# Edits to a minibinder against a Streptomyces Rid family hydrolase

The target is a Rid family hydrolase from Streptomyces.

Target sequence: MSDGIRRLGSDDPGETAAGSSRAVELPNGLVLVSGCTSTVDGVIADGGPYDQTVNAFNAALAALKELGLGAEHVVRTRTYLTHARDVDEAVRAHKQLFDAVRPAATTVIVAGLVDPRLVVQVEVEAYRGEGGGAA

Starting binder sequence: QYSDNYTLISAKVDEYNPDLRMYKLESKDGEIYWLNHYLDDNTVYVYSGEDVDVKEKLAVVGLDPDKVEIERGQYYTVKLLQ

Computed backbone of the complex, before any changes:
């Protein structure tokens, strides 16, 4: 059945196991990217909260790039942290990535993430718009 | 006193938080474990999915495992005592 929604998958077997997509694009141009972490090829990448935040957002931006979008299309970010003391580093990483774009942003502290070695997970929403540009 | 089940692979100062020391350990089975030590209040987070050898990991990174308070949750929160 066609619902007008474009669904982007990845090589992550967890998507098949959970019945999820890497990202979806609605007919109106809204794009929702599934949660991303500092995990590359099934391995948690080295680094502290700043680096994990950058890596997680870069994974989300890579998914947008496959849809022909870039950071300039990001309108919403959500950052989930396991330690309140890491907020300043996560915010600094967010500023480095999005200062020119200034999306709506939320940062919250959670009790944990699915792998306890992860200290950050992020979500991204983007909007293609009529003129749709690439960064 | 503690066994040699873990090897310290790296010890780094976080480029963005100079109070954060990050340690990477490898078990004999090749599993990787991280510890994050915040110097400003001597809190150590030991990240483990199923490993309960917290004191052994502290000893490997040069911290005194007998002068600690340990709280278990999703990860271990360790307060180093003076």
């Amino acid at each position: 059945m066609s619902d007008g929604i474009r669904r982007l998958g990845s090589d992550d077997p967890g998507e098949t196991a959970a019945g999820s997509s890497r990202a979806v694009e609605l007919p109106n141009g809204l794009v929702l990217v599934s949660g991303c972490t500092s995990t590359v090829d099934g391995v948690i990448a080295d680094g502290g909260p700043y680096d994990q935040t950058v890596n997680a957002f870069n994974a989300a931006l890579a998914a947008l790039k496959e849809l022909g979008l870039g950071a300039e299309h990001v309108v919403r970010t959500r950052t989930y942290l396991t330690h309140a003391r890491d907020v300043d580093e996560a915010v600094r990483a967010h500023k480095q990535l999005f200062d020119a774009v200034r999306p709506a942003a939320t940062t919250v502290i959670v009790a944990g993430l699915v792998d306890p070695r992860l200290v950050v997970q992020v979500e991204v929403e983007a909007y293609r718009g009529e003129g749709g540009g690439a960064a | 006193q503690y066994s040699d089940n873990y090897t310290l692979i790296s010890a780094k100062v976080d480029e963005y938080n100079p109070d954060l020391r990050m340690y990477k350990l490898e078990s004999k089975d090749g599993e990787i474990y991280w510890l994050n030590h915040y110097l400003d209040d001597n809190t150590v987070y030991v990240y483990s999915g199923e490993d309960v050898d917290v004191k052994e990991k502290l000893a490997v990174v040069g911290l005194d495992p007998d002068k600690v308070e340990i709280e278990r949750g999703q990860y271990y929160t360790v307060k180093l005592l003076q």

All structures and binding effects described here are computed predictions, and none has been measured.

Trial 1. With the starting sequence as the baseline, Y16E with T43S sharply lowers predicted affinity. Binder Y16, in a loop, originally rests against target Y50, while binder T43 in strand 4 only grazes target R85. The variant cannot be placed reliably on the target. Trading an aromatic ring for a carboxylate near target D51 and E89 is a plausible cause, although the edits are not tested separately. Neither is kept.

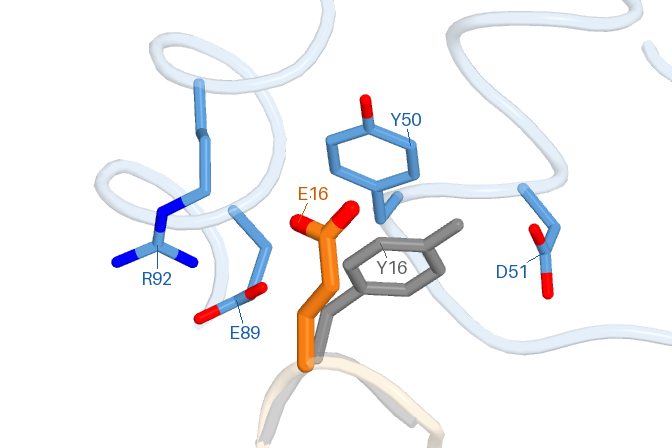
Y16E laid onto the earlier design's pose, with the old side chain in gray, the new one in orange and target Y50, D51, E89 and R92 in blue. Here and below, any dashes link polar atoms that lie close in one sampled model; the description keeps to bonds found in a majority of the models.

Trial 2. For Y38Q with Q74V, predicted binding deteriorates greatly relative to the parent sequence. Binder Y38 in strand 3 lies against target R85 and hydrogen bonds to target D86. Binder loop residue Q74 contacts target G112 and P116 and hydrogen bonds to the backbone of target L113. No dependable complex emerges, possibly because glutamine lacks the ring and a valine side chain cannot hydrogen bond. Both edits are dropped.

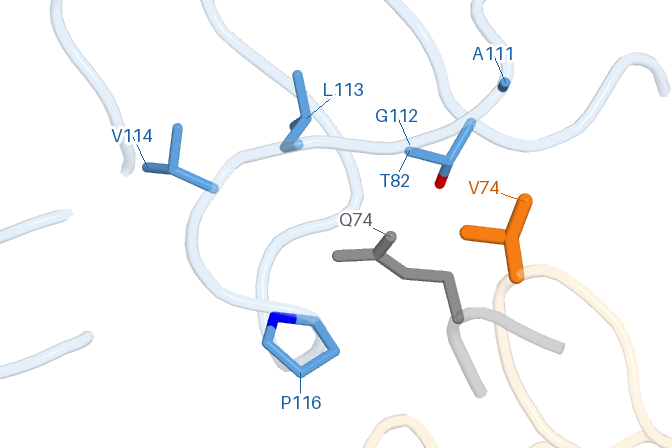
Q74V beside target G112, L113 and P116.

Trial 3. The Y16T, D41E form of the binder is predicted to grip the target far less tightly. Its placement is uncertain, so the fate of the salt bridge from binder loop residue D41 to target R85 is unknown. Glutamate preserves that charge, which makes loss of the ring against target Y50 the likelier explanation. The parent sequence stands.

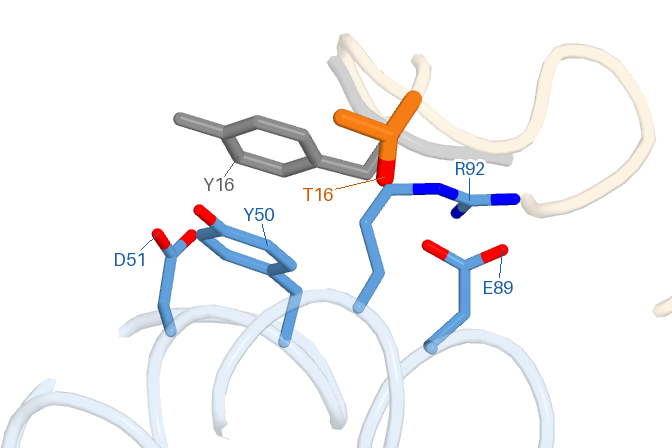
Y16T laid onto the earlier design's pose, near target Y50, D51, E89 and R92.

Trial 4. The Y16H, G49L variant shows improved binding in the prediction. Binder H16 keeps a ring against target Y50, and its backbone gains a hydrogen bond to target R92. In another binder loop, L49 settles against target P116, which glycine hardly reached. Either change could account for the gain, and both enter the parent sequence.

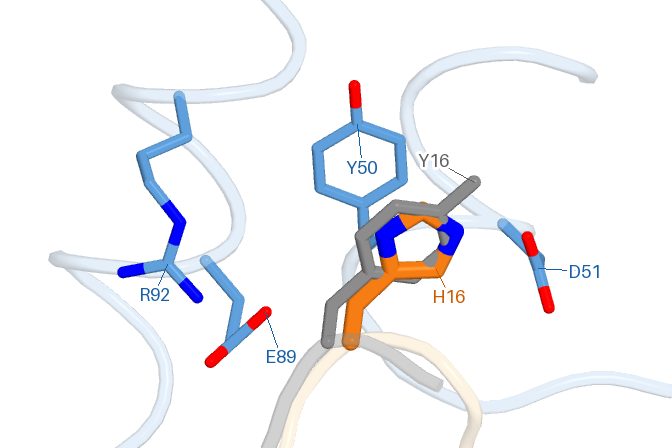
Y16H beside target Y50, D51, E89 and R92.

Trial 5. Modelling S48T with L49N suggests better binding to the target. Binder loop position 48 only skims target P116 before and after, and N49 touches that proline less than leucine did. Elsewhere, binder D14 no longer sits close to the like charge of target E89 in this model. The local contacts do not explain the gain. Both edits are carried forward.

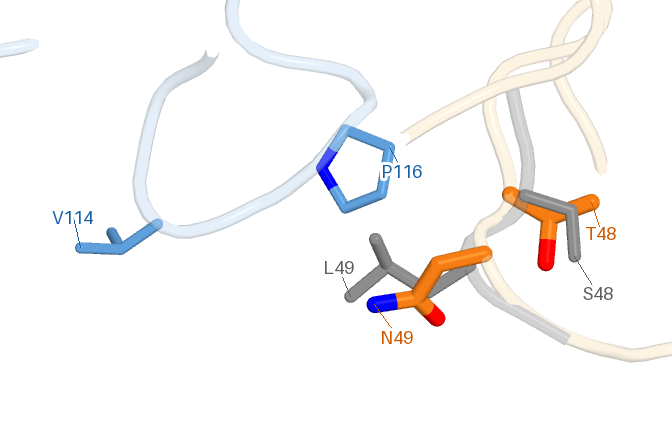
L49N and S48T near target V114 and P116.

Trial 6. Against the parent sequence, the combination of Y47L, V60A, Q74N and Y75Q raises predicted affinity. In the binder's loops, L47 stays against target R117 and V119 but gives up tyrosine's contacts with target H83 and P116. Binder N74 keeps the contact with target G112 and makes the hydrogen bond to the target L113 backbone, which Q74 had by now lost. Binder Q75 still hydrogen bonds to target H83, but no longer lies against it or bonds to the target T82 backbone. It instead rests on target P116 and bonds to the backbones of P116 and L118. Binder position 60, in helix 1, makes no stable contact, and a salt bridge from binder K12 to target D46 disappears. The amides may suit the exposed backbone of this target loop. All four edits are kept.

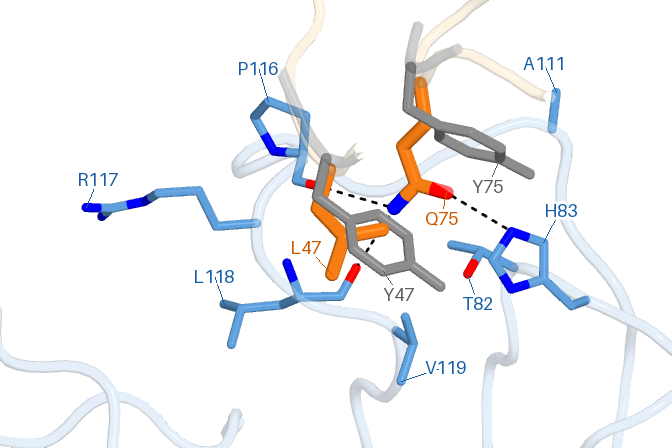
Y75Q and Y47L among target T82, H83, P116, R117, L118 and V119.

Trial 7. With D4E, V46I and Q82N, predicted binding remains about the same. Binder loop positions 4 and 82 and strand 4 position 46 have no lasting contact with the target in either form, consistent with conservative edits away from the interface. The parent sequence is retained.

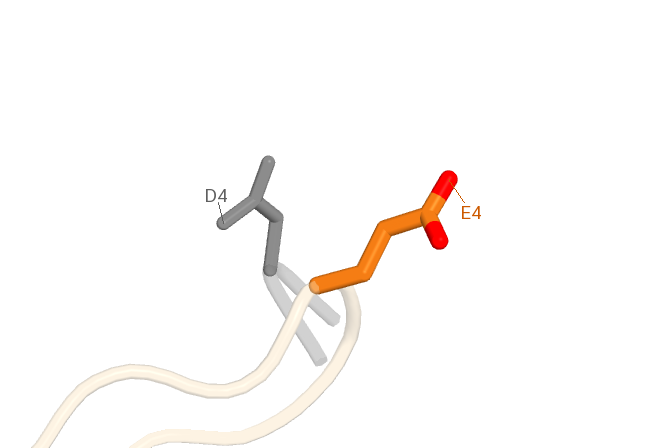
D4E, with no target residue close enough to be drawn.

Trial 8. The D14T, T43V form is expected to hold the target much less tightly. Binder loop residue D14 lies near the like charges of target D51 and E89, whereas T14 only brushes E89. Binder position 43 stays at the fringe of target R85, and binder M22 gains contact with target G48. Removing charge repulsion would ordinarily help, so these contacts leave the loss unexplained. Neither edit is kept.

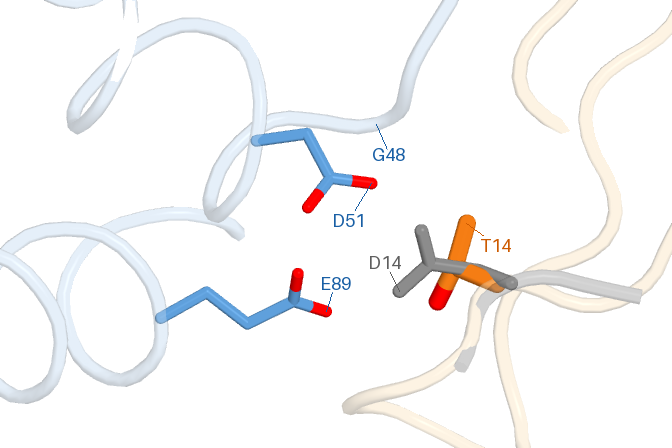
D14T near target G48, D51 and E89.

Trial 9. The Y38L, D40E variant shows greatly reduced binding in the model. Binder L38 still meets target R85 but cannot hydrogen bond to target D86. Binder loop residue E40 loses the salt bridge that aspartate made with target R85, suggesting that length matters as well as charge. Binder Y45, L47 and Q75 also lose contacts, although binder L20 gains one with target P49. The edits are discarded.

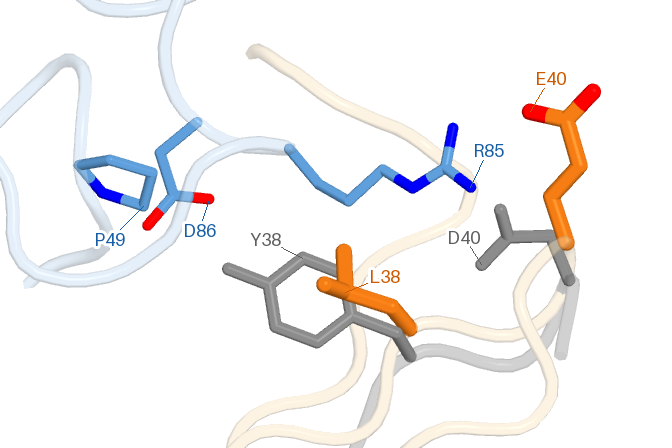
Y38L and D40E beside target P49, R85 and D86.

Trial 10. Modelling Y38R, D40L, Y45E and L47A suggests far poorer binding. In the parent sequence, binder Y38, D40 and Y45 (strand 4) surround target R85, while binder L47 covers target R117 and V119. The variant has no trustworthy bound position. Removing two rings and an acid around target R85 while adding a positive charge probably disrupts this patch, and alanine offers less surface than leucine. None of the edits is kept.

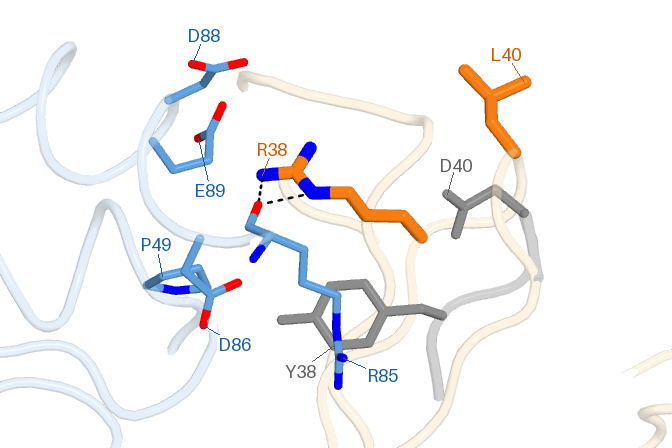
Y38R and D40L near target R85, D86, D88 and E89.

Trial 11. With the parent sequence as the baseline, N17S, M22D, D40Y and Y45F together lower predicted affinity steeply. Binder loop residue S17 keeps the contact with target E89 and adds a hydrogen bond, while binder F45 preserves the packing against target H83 and R85. Binder Y40 replaces the salt bridge to R85 with packing, and binder T43 now bonds to that arginine. In strand 2, binder D22 scarcely reaches target G47, where methionine rested. The lost salt bridge and nonpolar contact may outweigh the additions. The parent sequence stands.

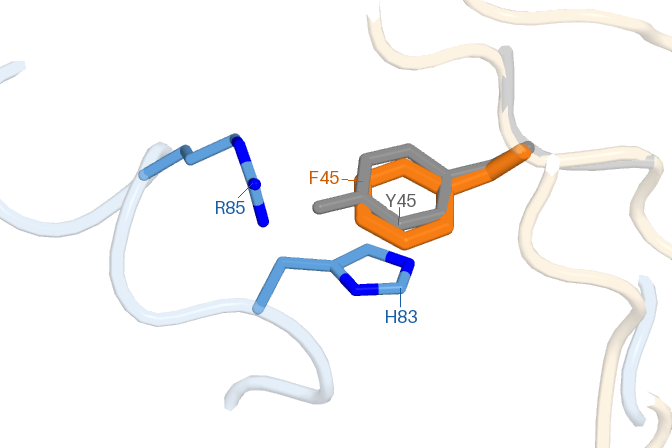
Y45F beside target H83 and R85.

Trial 12. For M22L, N36H and A59E, predicted binding improves relative to the parent sequence. Binder L22 covers target G48 as well as G47. Binder position 36 in strand 3, previously without stable contact, now lightly touches target G47, G48, Q52 and V119, while binder position 59 in helix 1 stays off the interface. Glycines leave their backbone accessible, and closer coverage of it may explain the gain. All three edits are carried forward.

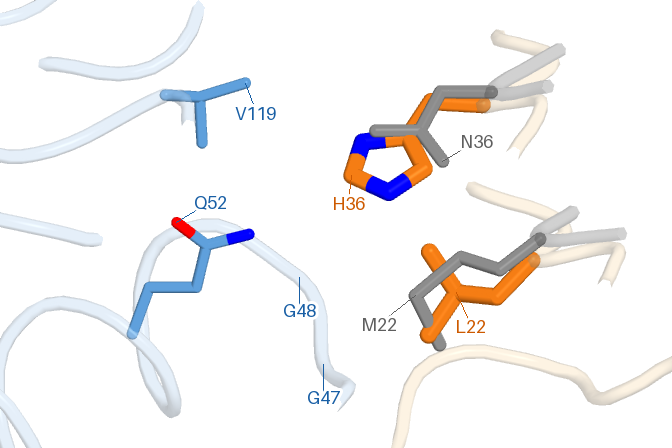
M22L and N36H near target G47, G48, Q52 and V119.

Trial 13. The D41K, Y45R form is predicted to grip the target far more loosely. Binder K41 forfeits the salt bridge to target R85. Binder R45 leaves R85, hydrogen bonding to target H83 and pairing with target D86, while binder W34 and Q75 lose hydrogen bonds. Added positive charge near target R85 probably costs more than the new bonds return. Both edits are dropped.

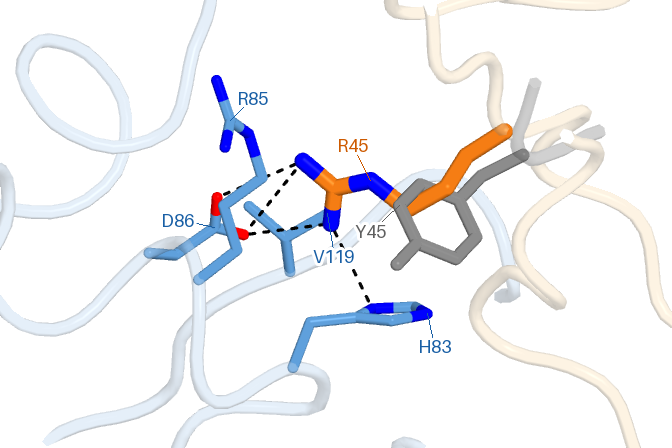
Y45R among target H83, R85, D86 and V119.

Trial 14. The Y38F, T48I, N74L variant shows much weaker predicted binding. Binder F38 keeps a ring on target R85 but lacks the hydroxyl that bonded to target D86. Binder L74 shifts from target G112 to A111 and loses the bond to the target L113 backbone, while binder position 48 remains marginal. The missing hydrogen bonds are the likely cause, though their shares cannot be separated. The edits are not retained.

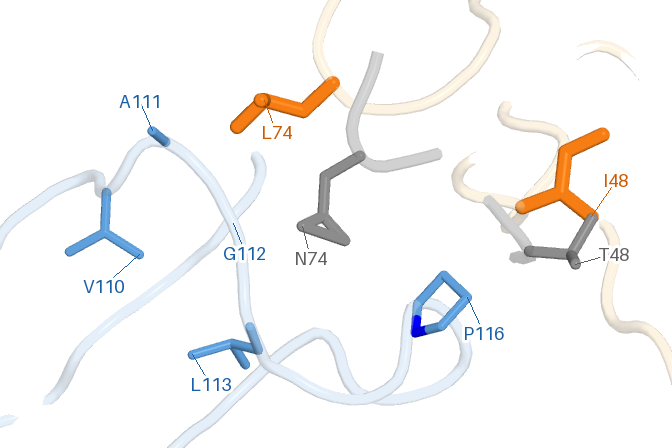
N74L and T48I near target A111, G112, L113 and P116.

Trial 15. Modelling D14R, L20M, Y38L and N74Y suggests much poorer binding. Arginine should in principle suit target D51 and E89, and methionine keeps binder position 20, which meets target P49 from strand 2, nonpolar. The other edits remove the side chains bonded to target D86 and L113 and are the stronger suspects, but no reliable complex is available to confirm this. The parent sequence is unchanged.

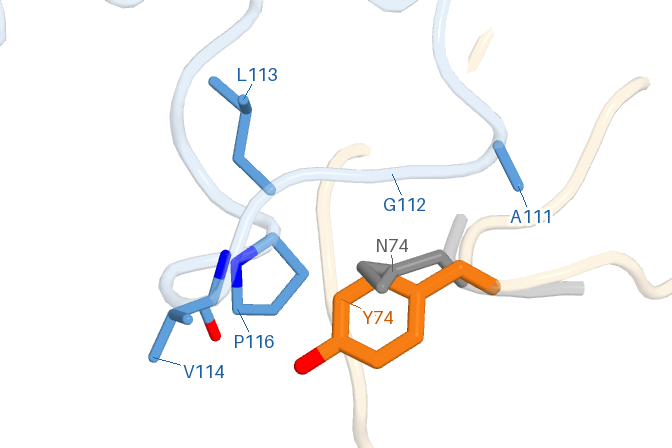
N74Y laid onto the earlier design's pose, near target G112, L113 and P116.

Trial 16. Compared with the parent sequence, H16W with H36S lowers predicted affinity. Binder W16 extends the contact with target Y50 to target E89 and R92. Binder S36 loses histidine's light contacts, and binder W34 no longer lies against target D46. Either the larger ring fits less well or the losses along strand 3 outweigh it. Neither edit is kept.

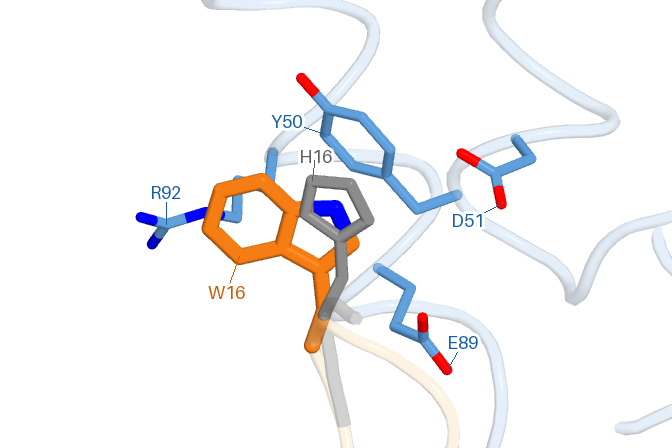
H16W beside target Y50, D51, E89 and R92.

Trial 17. With D14N, Y45R and N74H, predicted binding deteriorates severely. Binder N14 replaces charge repulsion with a hydrogen bond to target E89, and binder H74 keeps the bond to target L113 while packing more broadly. Binder R45 again leaves target R85 for D86. As in trial 13, hydrogen bonds from binder W34 to target D46 and from binder Q75 to target H83 vanish, which implicates the shared Y45R without isolating it. The edits are discarded.

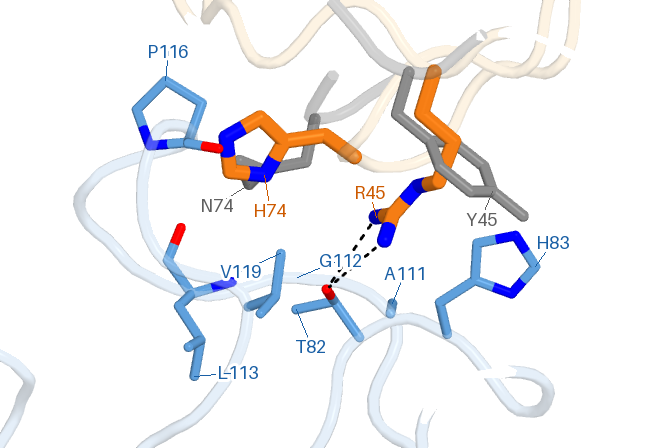
N74H and Y45R among target T82, H83, G112, L113 and P116.

Trial 18. The L22I, Y38L, Q75R form is expected to grip the target far less tightly. Binder R75 retains glutamine's contacts and adds a hydrogen bond to target T82. However, binder I22 loses target G48, binder L38 lacks the bond to target D86, and the salt bridge from binder K24 to target D46 breaks. These losses plausibly dominate, and the parent sequence stands.

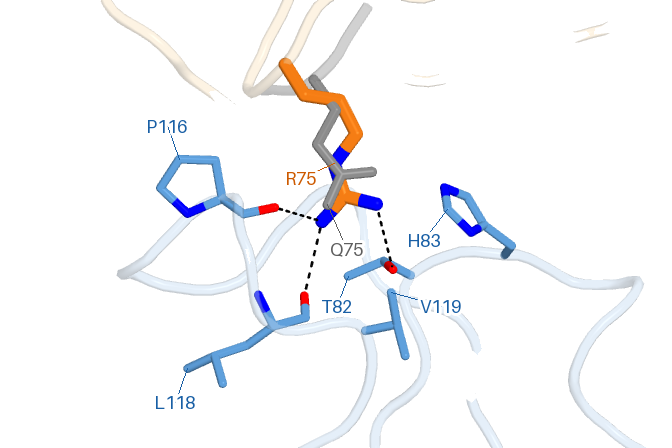
Q75R beside target T82, H83, P116 and L118.

The best design comes from trial 12 and is predicted to bind far better than the starting sequence. It carries Y16H, M22L, N36H, Y47L, S48T, G49N, A59E, V60A, Q74N and Y75Q.

Final binder sequence: QYSDNYTLISAKVDEHNPDLRLYKLESKDGEIYWLHHYLDDNTVYVLTNEDVDVKEKLEAVGLDPDKVEIERGNQYTVKLLQ

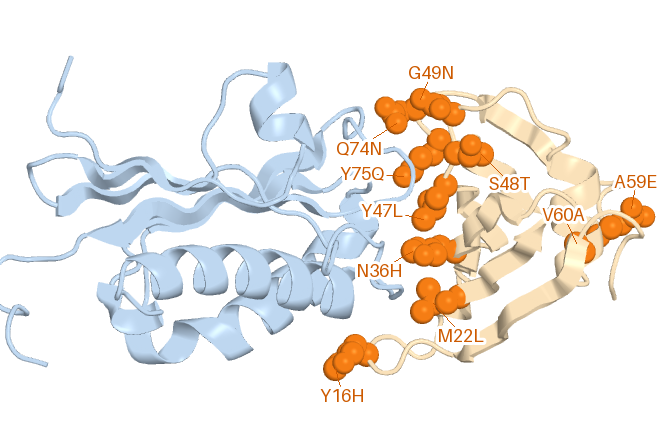
The final complex, with the target in pale blue, the binder in pale orange and side chains that differ from the start as orange spheres.

Every trial combines edits, so preferences at single positions remain inferences. Around target H83, R85 and D86, the predictions favor tyrosine at binder position 38, an aromatic ring at 45 and aspartates at 40 and 41. Along the target loop from G112 to V119, they favor binder N74 and Q75, whose amides hydrogen bond to backbone, together with leucine at 47. Across target I44 to Y50, the favored binder offers leucines at 20 and 22, tryptophan at 34, a lysine at 24 to pair with target D46, and histidines at 16 and 36.

The predictions disfavor variants that replace binder Y38, put positive charge near target R85, remove the ring at binder position 16, or place a purely nonpolar side chain at binder position 74. New contacts generally fail to raise predicted affinity when the interactions around target R85 and D86 are lost in exchange.